The target is a GNAT family protein from Paenisporosarcina.

Target sequence: MSEDSSRVDLIICLQENDQPIGDIAMLDIDHKNRNSAVRVSIFNREFWGKGYGTEAMSLLLEFGFEILNLHRIGLNVYSYNTRGKKSYEKLGFKQEGIVRDEIFYNGQYYDSILMGVLKDEFNQN

Starting antibody Fv, with heavy chain (HC) and light chain (LC) each numbered sequentially: VH: QVQLQQSGAEVKKPGESLKISCEASGYSFRFLAIGWVRQMPGKGLEWMGIIYFASSVIRYSPPFQGQVTITADRSITTAYLEWSSLKASDTAMYYCARDYDPYDADYLGPWGQGTLVTVSS VL: DIQMTQSPDSLAVSLGERATINCESSQTIYDSQLGKNALAWYQQKPGQPPKLLISWASTRVSGVPDRFSGSGSGTSFTLTISSLQAEDVAVYYCQQFYSDLLTFGQGTRLEIK

Here is the predicted structure of the unmutated complex.
Amino acid sequence: MSEDSSRVDLIICLQENDQPIGDIAMLDIDHKNRNSAVRVSIFNREFWGKGYGTEAMSLLLEFGFEILNLHRIGLNVYSYNTRGKKSYEKLGFKQEGIVRDEIFYNGQYYDSILMGVLKDEFNQN
Amino acid sequence: QVQLQQSGAEVKKPGESLKISCEASGYSFRFLAIGWVRQMPGKGLEWMGIIYFASSVIRYSPPFQGQVTITADRSITTAYLEWSSLKASDTAMYYCARDYDPYDADYLGPWGQGTLVTVSS
Amino acid sequence: DIQMTQSPDSLAVSLGERATINCESSQTIYDSQLGKNALAWYQQKPGQPPKLLISWASTRVSGVPDRFSGSGSGTSFTLTISSLQAEDVAVYYCQQFYSDLLTFGQGTRLEIK
């Protein structure tokens, strides 16, 4: 059991030309307790707001729940990222807590919002 | 191209149940969300709610919460709108529409052809 | 709920003339992360489903004629048809997608004078 089995890193690419536009990672994979955290990043502003990160997240959730048999997947989103939070809610993530003033950004402090989704919640259809 | 095909017109009596359908062809269910819009005779458009196929998240506009049920079958990329007991005031045209960018922007297109539901005694 | 109010309720314009339809939101619908307003415009011709014309207040959808343009910011938005054609007779709706609870304006009926 190597520490390399605790993460999965993938590159998000455009379908039309395989251009790399971001990355997504599953982090701290805990096979005993069947949980993990995830993170997504879109590299350039021109690709923001087009659903690429959220589409990649949906595929990663399916992988985590169906292939890795995880029970829970979690993430955090900073409170200034209202779009990110709304997108995660559409993917089934629920807010679980707030870490107050976790990040200093653009001249002020913002909270980190903790979110999670359970296997049974993701697959209810 | 994505196409939305709705079930045919319905003529029903008050108190009857009804389930109408909207089949989306040309889409993976992982990136599909279908919204429902009511248009009462001679009136404007009313957003009723939406279903996200990958997550099974459903959202209702408050006037429709508890009045209708939105469901989906991801294996055939089909959304449903269901009434347990129809009222005469449910007489309307019902459109389904794809959420154009379901995770980032909730404007609607393409639209289904509409299903006319007539409820009369 | 974000209320969307259109004006006028109906409008008659001569062929080739400019038509202007207004839409006002009860609160800002500006998305500060993207720097764009979360507003769409739809056209509904008689007997047909609605058709998307404009997204993000001003972005014309592919295949929509150049005579259609959208503008505005904050709470006040405008759909303009620069040279009215016969096929433009329809009801036009604005719709906000800033909130999770989508709302439409009441519609503006456009006729040929």
């Amino acid at each position: 059991m190597s520490e390399d089995s605790s993460r999965v890193d993938l590159i998000i690419c455009l379908q039309e030309n395989d251009q790399p536009i971001g990355d997504i990672a599953m982090l701290d994979i805990d096979h005993k307790n069947r949980n993990s955290a995830v993170r997504v990043s879109i590299f350039n502003r021109e690709f923001w707001g087009k659903g690429y990160g959220t589409e990649a997240m949906s595929l990663l959730l399916e992988f985590g729940f169906e292939i890795l048999n995880l029970h829970r997947i979690g993430l955090n989103v900073y409170s200034y990222n209202t779009r990110g939070k709304k997108s995660y809610e559409k993917l089934g993530f629920k807010q679980e807590g707030i870490v107050r003033d976790e990040i200093f950004y653009n001249g002020q402090y913002y909270d980190s919002i903790l979110m999670g989704v359970l296997k049974d919640e993701f697959n209810q259809n | 191209q994505v196409q939305l095909q709705q079930s045919g017109a319905e003529v029903k009596k008050p108190g009857e149940s009804l389930k109408i359908s909207c089949e989306a062809s040309g889409y993976s269910f992982r990136f599909l969300a279908i919204g429902w819009v009511r248009q009462m005779p001679g009136k404007g458009l009313e957003w009723m709610g939406i279903i996200y196929f990958a997550s099974s998240v459903i959202r209702y506009s408050p006037p429709f919460q508890g009045q209708v049920t939105i469901t989906a079958d991801r294996s055939i990329t089909t959304a449903y709108l269901e009434w347990s007991s129809l009222k005469a005031s449910d007489t309307a045209m019902y459109y389904c529409a794809r959420d154009y960018d379901p995770y980032d922007a909730d404007y609607l297109g393409p639209w289904g052809q509409g299903t006319l539901v007539t409820v009369s005694s | 709920d974000i209320q969307m109010t259109q004006s006028p309720d109906s409008l008659a314009v001569s062929l080739g003339e400019r038509a202007t339809i207004n839409c006002e939101s009860s609160q800002t619908i500006y998305d500060s992360q993207l720097g764009k307003n979360a507003l769409a415009w739809y056209q509904q011709k008689p007997g047909q489903p609605p058709k998307l014309l404009i997204s993000w207040a001003s972005t014309r959808v592919s295949g929509v004629p150049d005579r259609f343009s959208g503008s505005g910011s904050g709470t006040s938005f405008t759909l303009t048809i620069s040279s009215l054609q016969a096929e433009d007779v329809a009801v036009y709706y604005c719709q906000q997608f800033y909130s999770d609870l989508l709302t439409f304006g009441q519609g503006t009926r456009l006729e040929i004078k």

All structures and binding outcomes here are computed predictions, and none comes from an assay.

The first variant changes HC Tyr103 to Asn, HC Asp104 to Tyr and LC Leu34 to Gln. Its predicted affinity falls sharply relative to the reference, the best design so far and here the starting one. In the reference, HC Tyr103 lies against the target's Thr54, Lys90 and Leu91, while HC Asp104 and LC Leu34 both meet target Arg83, the aspartate through a salt bridge. The variant has no reliable pose, perhaps because it gives up nonpolar surface and a charge pair together.

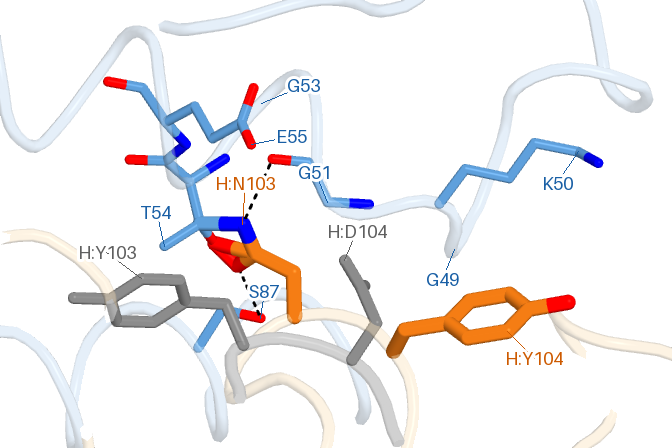
HC Asp104 to Tyr and HC Tyr103 to Asn near target Gly49, Lys50 and Thr54, with old side chains gray, new ones orange and target residues blue. The close-ups each come from a single predicted structure, whose polar contacts are dashed; the text follows the consensus of the predictions, so the two can differ.

Next come HC Ala54 to Gly, HC Ser55 to Arg, HC Asp104 to Thr and LC Asp31 to Ser. This set is predicted to underperform the reference badly, and its placement is uncertain. Both aspartates form salt bridges with target Arg83, which their neutral replacements cannot do. The new arginine also brings positive charge to a position that hydrogen-bonds to the backbone of target Lys90. Either effect could contribute.

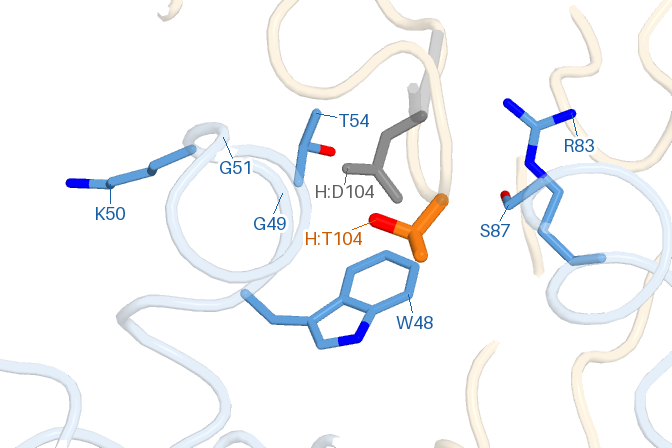
HC Asp104 to Thr beside target Gly49, Lys50 and Arg83.

With HC Asp104 to Glu, HC Asp106 to Glu and LC Tyr98 to Gln, the modelled interaction is strengthened, and this variant becomes the reference. Glutamate keeps the charge of aspartate and reaches one carbon farther. HC Glu104 retains the salt bridge to target Arg83 and gains a hydrogen bond to target Thr54. HC Glu106 keeps its bridge to target Lys90 and now also rests against it. LC Gln98 preserves a backbone hydrogen bond to target Lys86, while HC Pro102 loses one to Lys90. Longer acids may suit this basic patch, though the three substitutions are not tested separately.

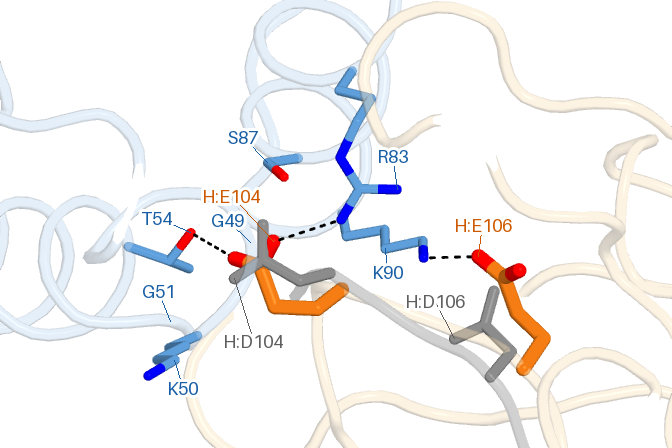
HC Asp104 to Glu and HC Asp106 to Glu among target Thr54, Arg83 and Lys90.

Changing HC Tyr52 to Arg, HC Ser56 to Thr and HC Glu104 to Pro is predicted to destabilize the complex severely. No dependable pose emerges. In the reference, HC Tyr52 leans on target Lys90, where an arginine might be repelled, and HC Ser56 hydrogen-bonds to target Asn125. Proline removes the acid facing target Arg83 and may also distort CDR-H3.

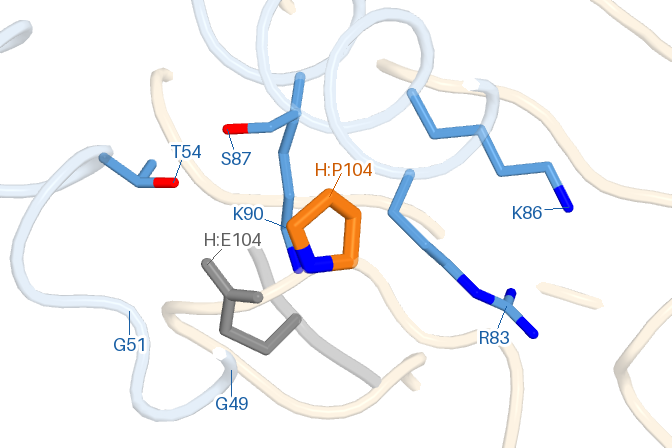
HC Glu104 to Pro near target Gly49, Thr54 and Arg83.

For the variant with HC Ile51 to Ser, HC Tyr52 to Thr, HC Glu104 to Tyr and LC Asp31 to Gln, expected affinity drops steeply, with no trustworthy pose. HC Ile51 only grazes the target, so any effect there may be internal to the antibody. The other substitutions remove the ring beside target Lys90 and two acids paired with target Arg83, all plausible costs.

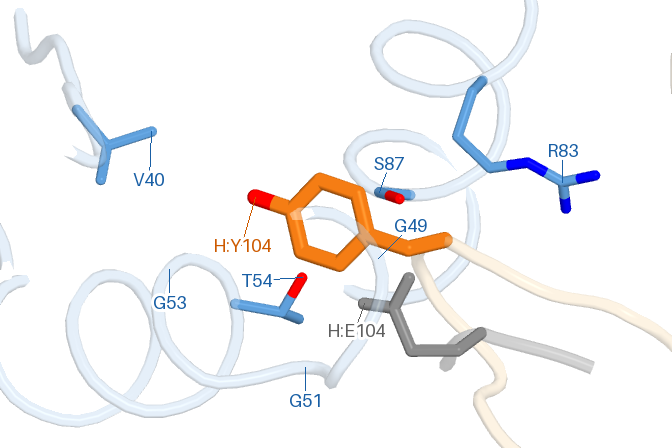
HC Glu104 to Tyr near target Gly51, Thr54 and Arg83.

HC Val57 to Thr, made alone, ranks far below the reference in predicted binding. Valine sits against target Lys90, whereas threonine, similar in shape but with a hydroxyl replacing a methyl, only brushes target Glu89, Lys90 and Gly92. Nearby, HC Phe53 and HC Ser56 lose hydrogen bonds to target Asn125, although HC Ser56 loses only the one to its backbone. In this setting, the small change appears to loosen CDR-H2 more widely.

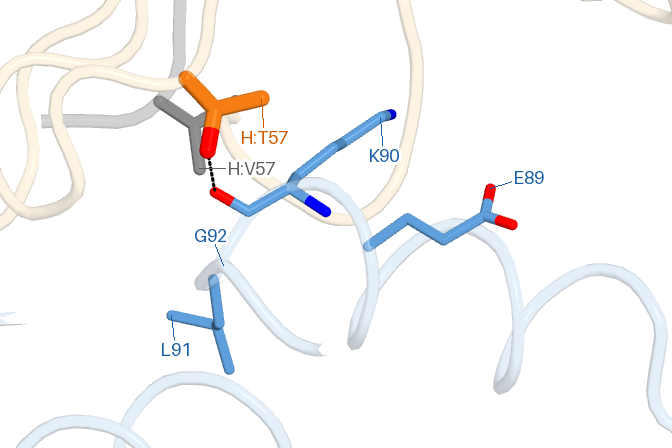
HC Val57 to Thr beside target Glu89, Lys90 and Gly92.

Once HC Phe31 to Arg, HC Ser56 to Gly, HC Val57 to Thr and LC Asp100 to Leu are made together, the computed interaction is stronger, and all four carry forward into a new reference. HC Arg31 turns a packing contact with target Glu55 into a salt bridge. LC Leu100 removes a negative charge close to target Glu89 and lies against that residue and Lys86.

HC Gly56 gives up the serine's bonds to target Asn125, but HC Ser55 gains a backbone hydrogen bond with target Asn123, and HC Thr57 now bonds to the backbone of target Gly92. Threonine's effect may therefore depend on its neighbors, or the other substitutions may simply outweigh its cost.

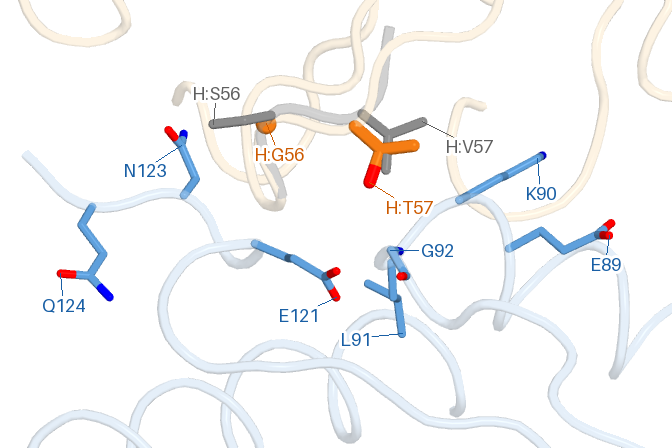
HC Val57 to Thr and HC Ser56 to Gly near target Lys90, Gly92 and Asn123.

The combination of HC Tyr52 to Phe, HC Phe53 to Tyr, LC Leu34 to Val and LC Leu100 to Pro greatly destabilizes the modelled complex, leaving its geometry unresolved. The HC substitutions remove a hydroxyl beside target Lys90 and add one to a residue whose backbone bonds to target Asn123. The LC substitutions shorten side chains resting on target Arg83, Lys86 and Glu89. Three of the four are conservative, so the proline is a natural suspect, but nothing isolates it.

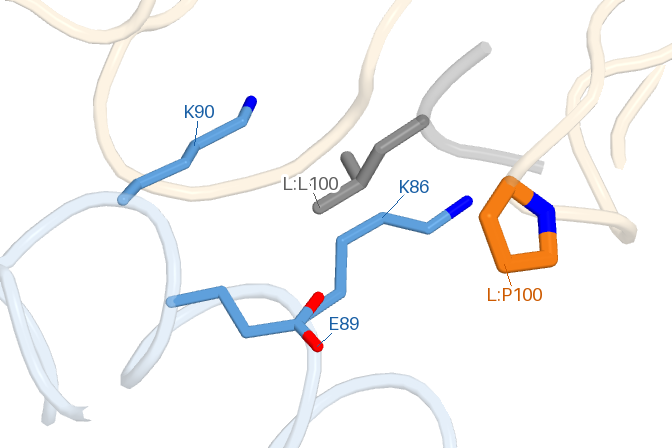
LC Leu100 to Pro beside target Lys86, Glu89 and Lys90.

For HC Tyr52 to Asn, HC Asp101 to Glu and LC Leu100 to Asp, predicted affinity falls a long way. HC Asn52 scarcely reaches target Lys90, and HC Glu101 makes no lasting contact where the aspartate grazed target Lys50. LC Asp100 puts negative charge back beside target Glu89, and HC Thr57 loses its bond to target Gly92. Lost packing and renewed repulsion are both likely contributors.

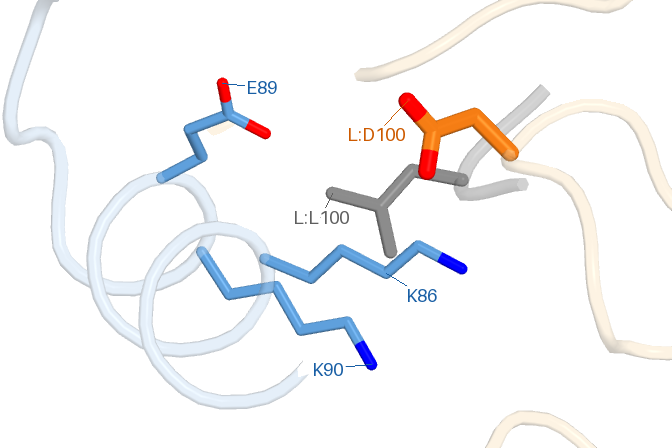
LC Leu100 to Asp beside target Lys86, Glu89 and Lys90.

The single substitution HC Glu104 to Ser roughly matches the reference in predicted binding and is not carried forward. In this reference the glutamate no longer forms a salt bridge with target Arg83. It touches target Gly49 and Lys50 and bonds to Arg83 through its own backbone. Serine keeps that bond and the Lys50 contact, which suggests that the charge at this position is dispensable here.

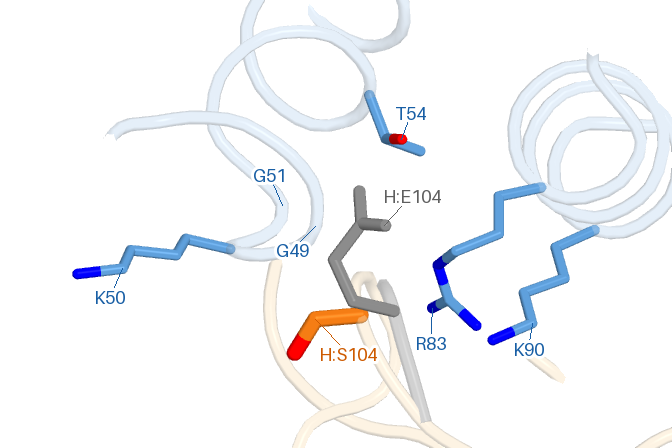
HC Glu104 to Ser near target Gly49, Lys50 and Arg83.

With HC Arg31 to Pro, HC Tyr52 to His, HC Ala54 to Ser and HC Tyr103 to His, the predicted interaction is badly undermined, and no pose can be trusted. Proline cannot keep the salt bridge to target Glu55. Smaller, more polar rings replace the tyrosines lying against target Lys90 and against target Gly51, Thr54 and Glu55, and may cover those surfaces less well. HC Ala54 has only light contacts to lose.

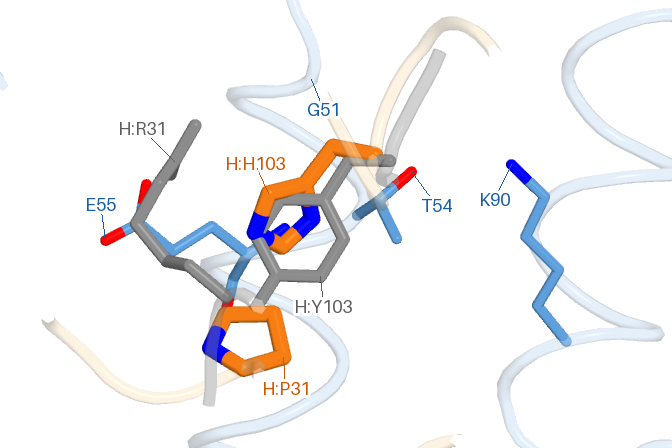
HC Tyr103 to His and HC Arg31 to Pro near target Thr54, Glu55 and Lys90.

HC Ala54 to His, HC Ser55 to Trp and HC Glu104 to Tyr together destabilize the computed complex. HC His54 gains a hydrogen bond to target Glu62, HC Trp55 extends the serine's packing to target Ser58 and Lys90, and HC Tyr104 keeps the glutamate's contacts. HC Thr57, however, loses its bond to target Gly92. The contacts do not fully explain the decline, though added bulk may strain CDR-H2.

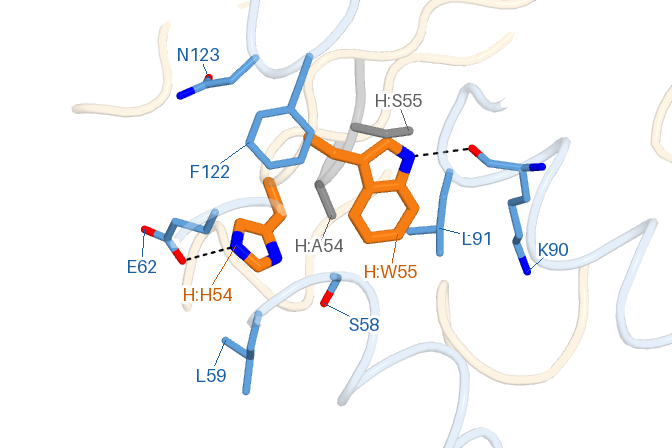
HC Ser55 to Trp and HC Ala54 to His among target Ser58, Glu62, Leu91 and Phe122.

For HC Gly56 to His, HC Arg59 to Tyr, HC Ala105 to Asp and LC Gln33 to Trp, expected affinity falls. HC His56 gains hydrogen bonds to target Gln124 and Asn125, HC Tyr59 gains one to the backbone of target Glu89, and HC Asp105 only skims target Lys90. LC Trp33 adds packing on target Trp48 and Tyr80 but forfeits the glutamine's hydrogen bonds to target Arg45, Asn81, Thr82 and Arg83. HC Ser55 also loses its bond with target Asn123. The lost polar contacts may outweigh the new ones.

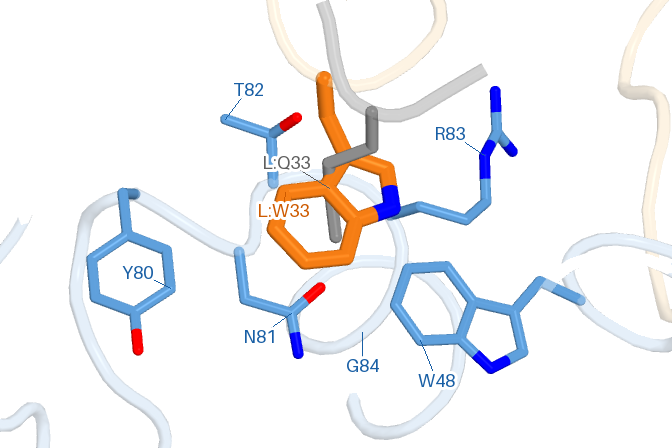
LC Gln33 to Trp among target Trp48, Tyr80, Asn81 and Arg83.

HC Pro102 to Asn, on its own, is predicted to outperform the reference and is kept. The proline's backbone hydrogen bond to target Lys90 disappears, and the asparagine merely grazes target Gly51. Next door, HC Tyr103 leaves target Gly51 and Glu55 to lie against Lys90 and take over the backbone bond. The benefit thus seems indirect, perhaps because a less constrained loop seats the tyrosine better.

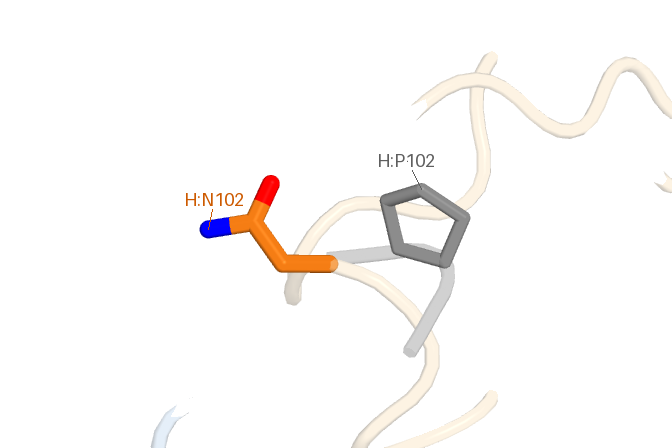
HC Pro102 to Asn, with no target residue close enough to be drawn.

This variant is the best overall, with predicted binding far better than at the start and moderate confidence in its interface. It carries the new residues HC Arg31, Gly56, Thr57, Asn102, Glu104 and Glu106, and LC Gln98 and Leu100.

Final sequence: VH: QVQLQQSGAEVKKPGESLKISCEASGYSFRRLAIGWVRQMPGKGLEWMGIIYFASGTIRYSPPFQGQVTITADRSITTAYLEWSSLKASDTAMYYCARDYDNYEAEYLGPWGQGTLVTVSS VL: DIQMTQSPDSLAVSLGERATINCESSQTIYDSQLGKNALAWYQQKPGQPPKLLISWASTRVSGVPDRFSGSGSGTSFTLTISSLQAEDVAVYYCQQFQSLLLTFGQGTRLEIK

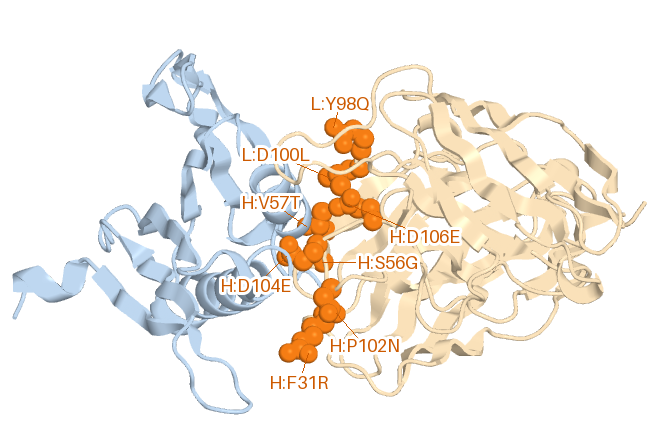
The whole final complex, with the target pale blue, the antibody pale orange and side chains that differ from the start as orange spheres.

The predictions favor a binder organized around target Arg83 and Lys90. Acids at HC 106 and LC 31 supply salt bridges, while tyrosines at HC 52 and 103 pack on Lys90 and leucine at LC 34 packs on Arg83. Every variant replacing either tyrosine fares far worse, although none does so in isolation. Glutamine at LC 33 provides hydrogen bonds along target Asn81 to Arg83. HC 104 accepts glutamate or serine, and HC 102 does better with asparagine than proline.

On the acidic side, the models favor arginines at HC 30, 31 and 74 facing target Glu55 and Glu62, and leucine at LC 100 beside target Glu89. Small residues at HC 54 to 57 let CDR-H2 bond to target Lys90, Gly92 and Asn123, though threonine at HC 57 appears in an improved design only with accompanying substitutions. The predictions argue against an acid next to Glu89, stripping several acids from around Arg83, new prolines in the contact loops, and bulky rings that add contact at the cost of existing hydrogen bonds.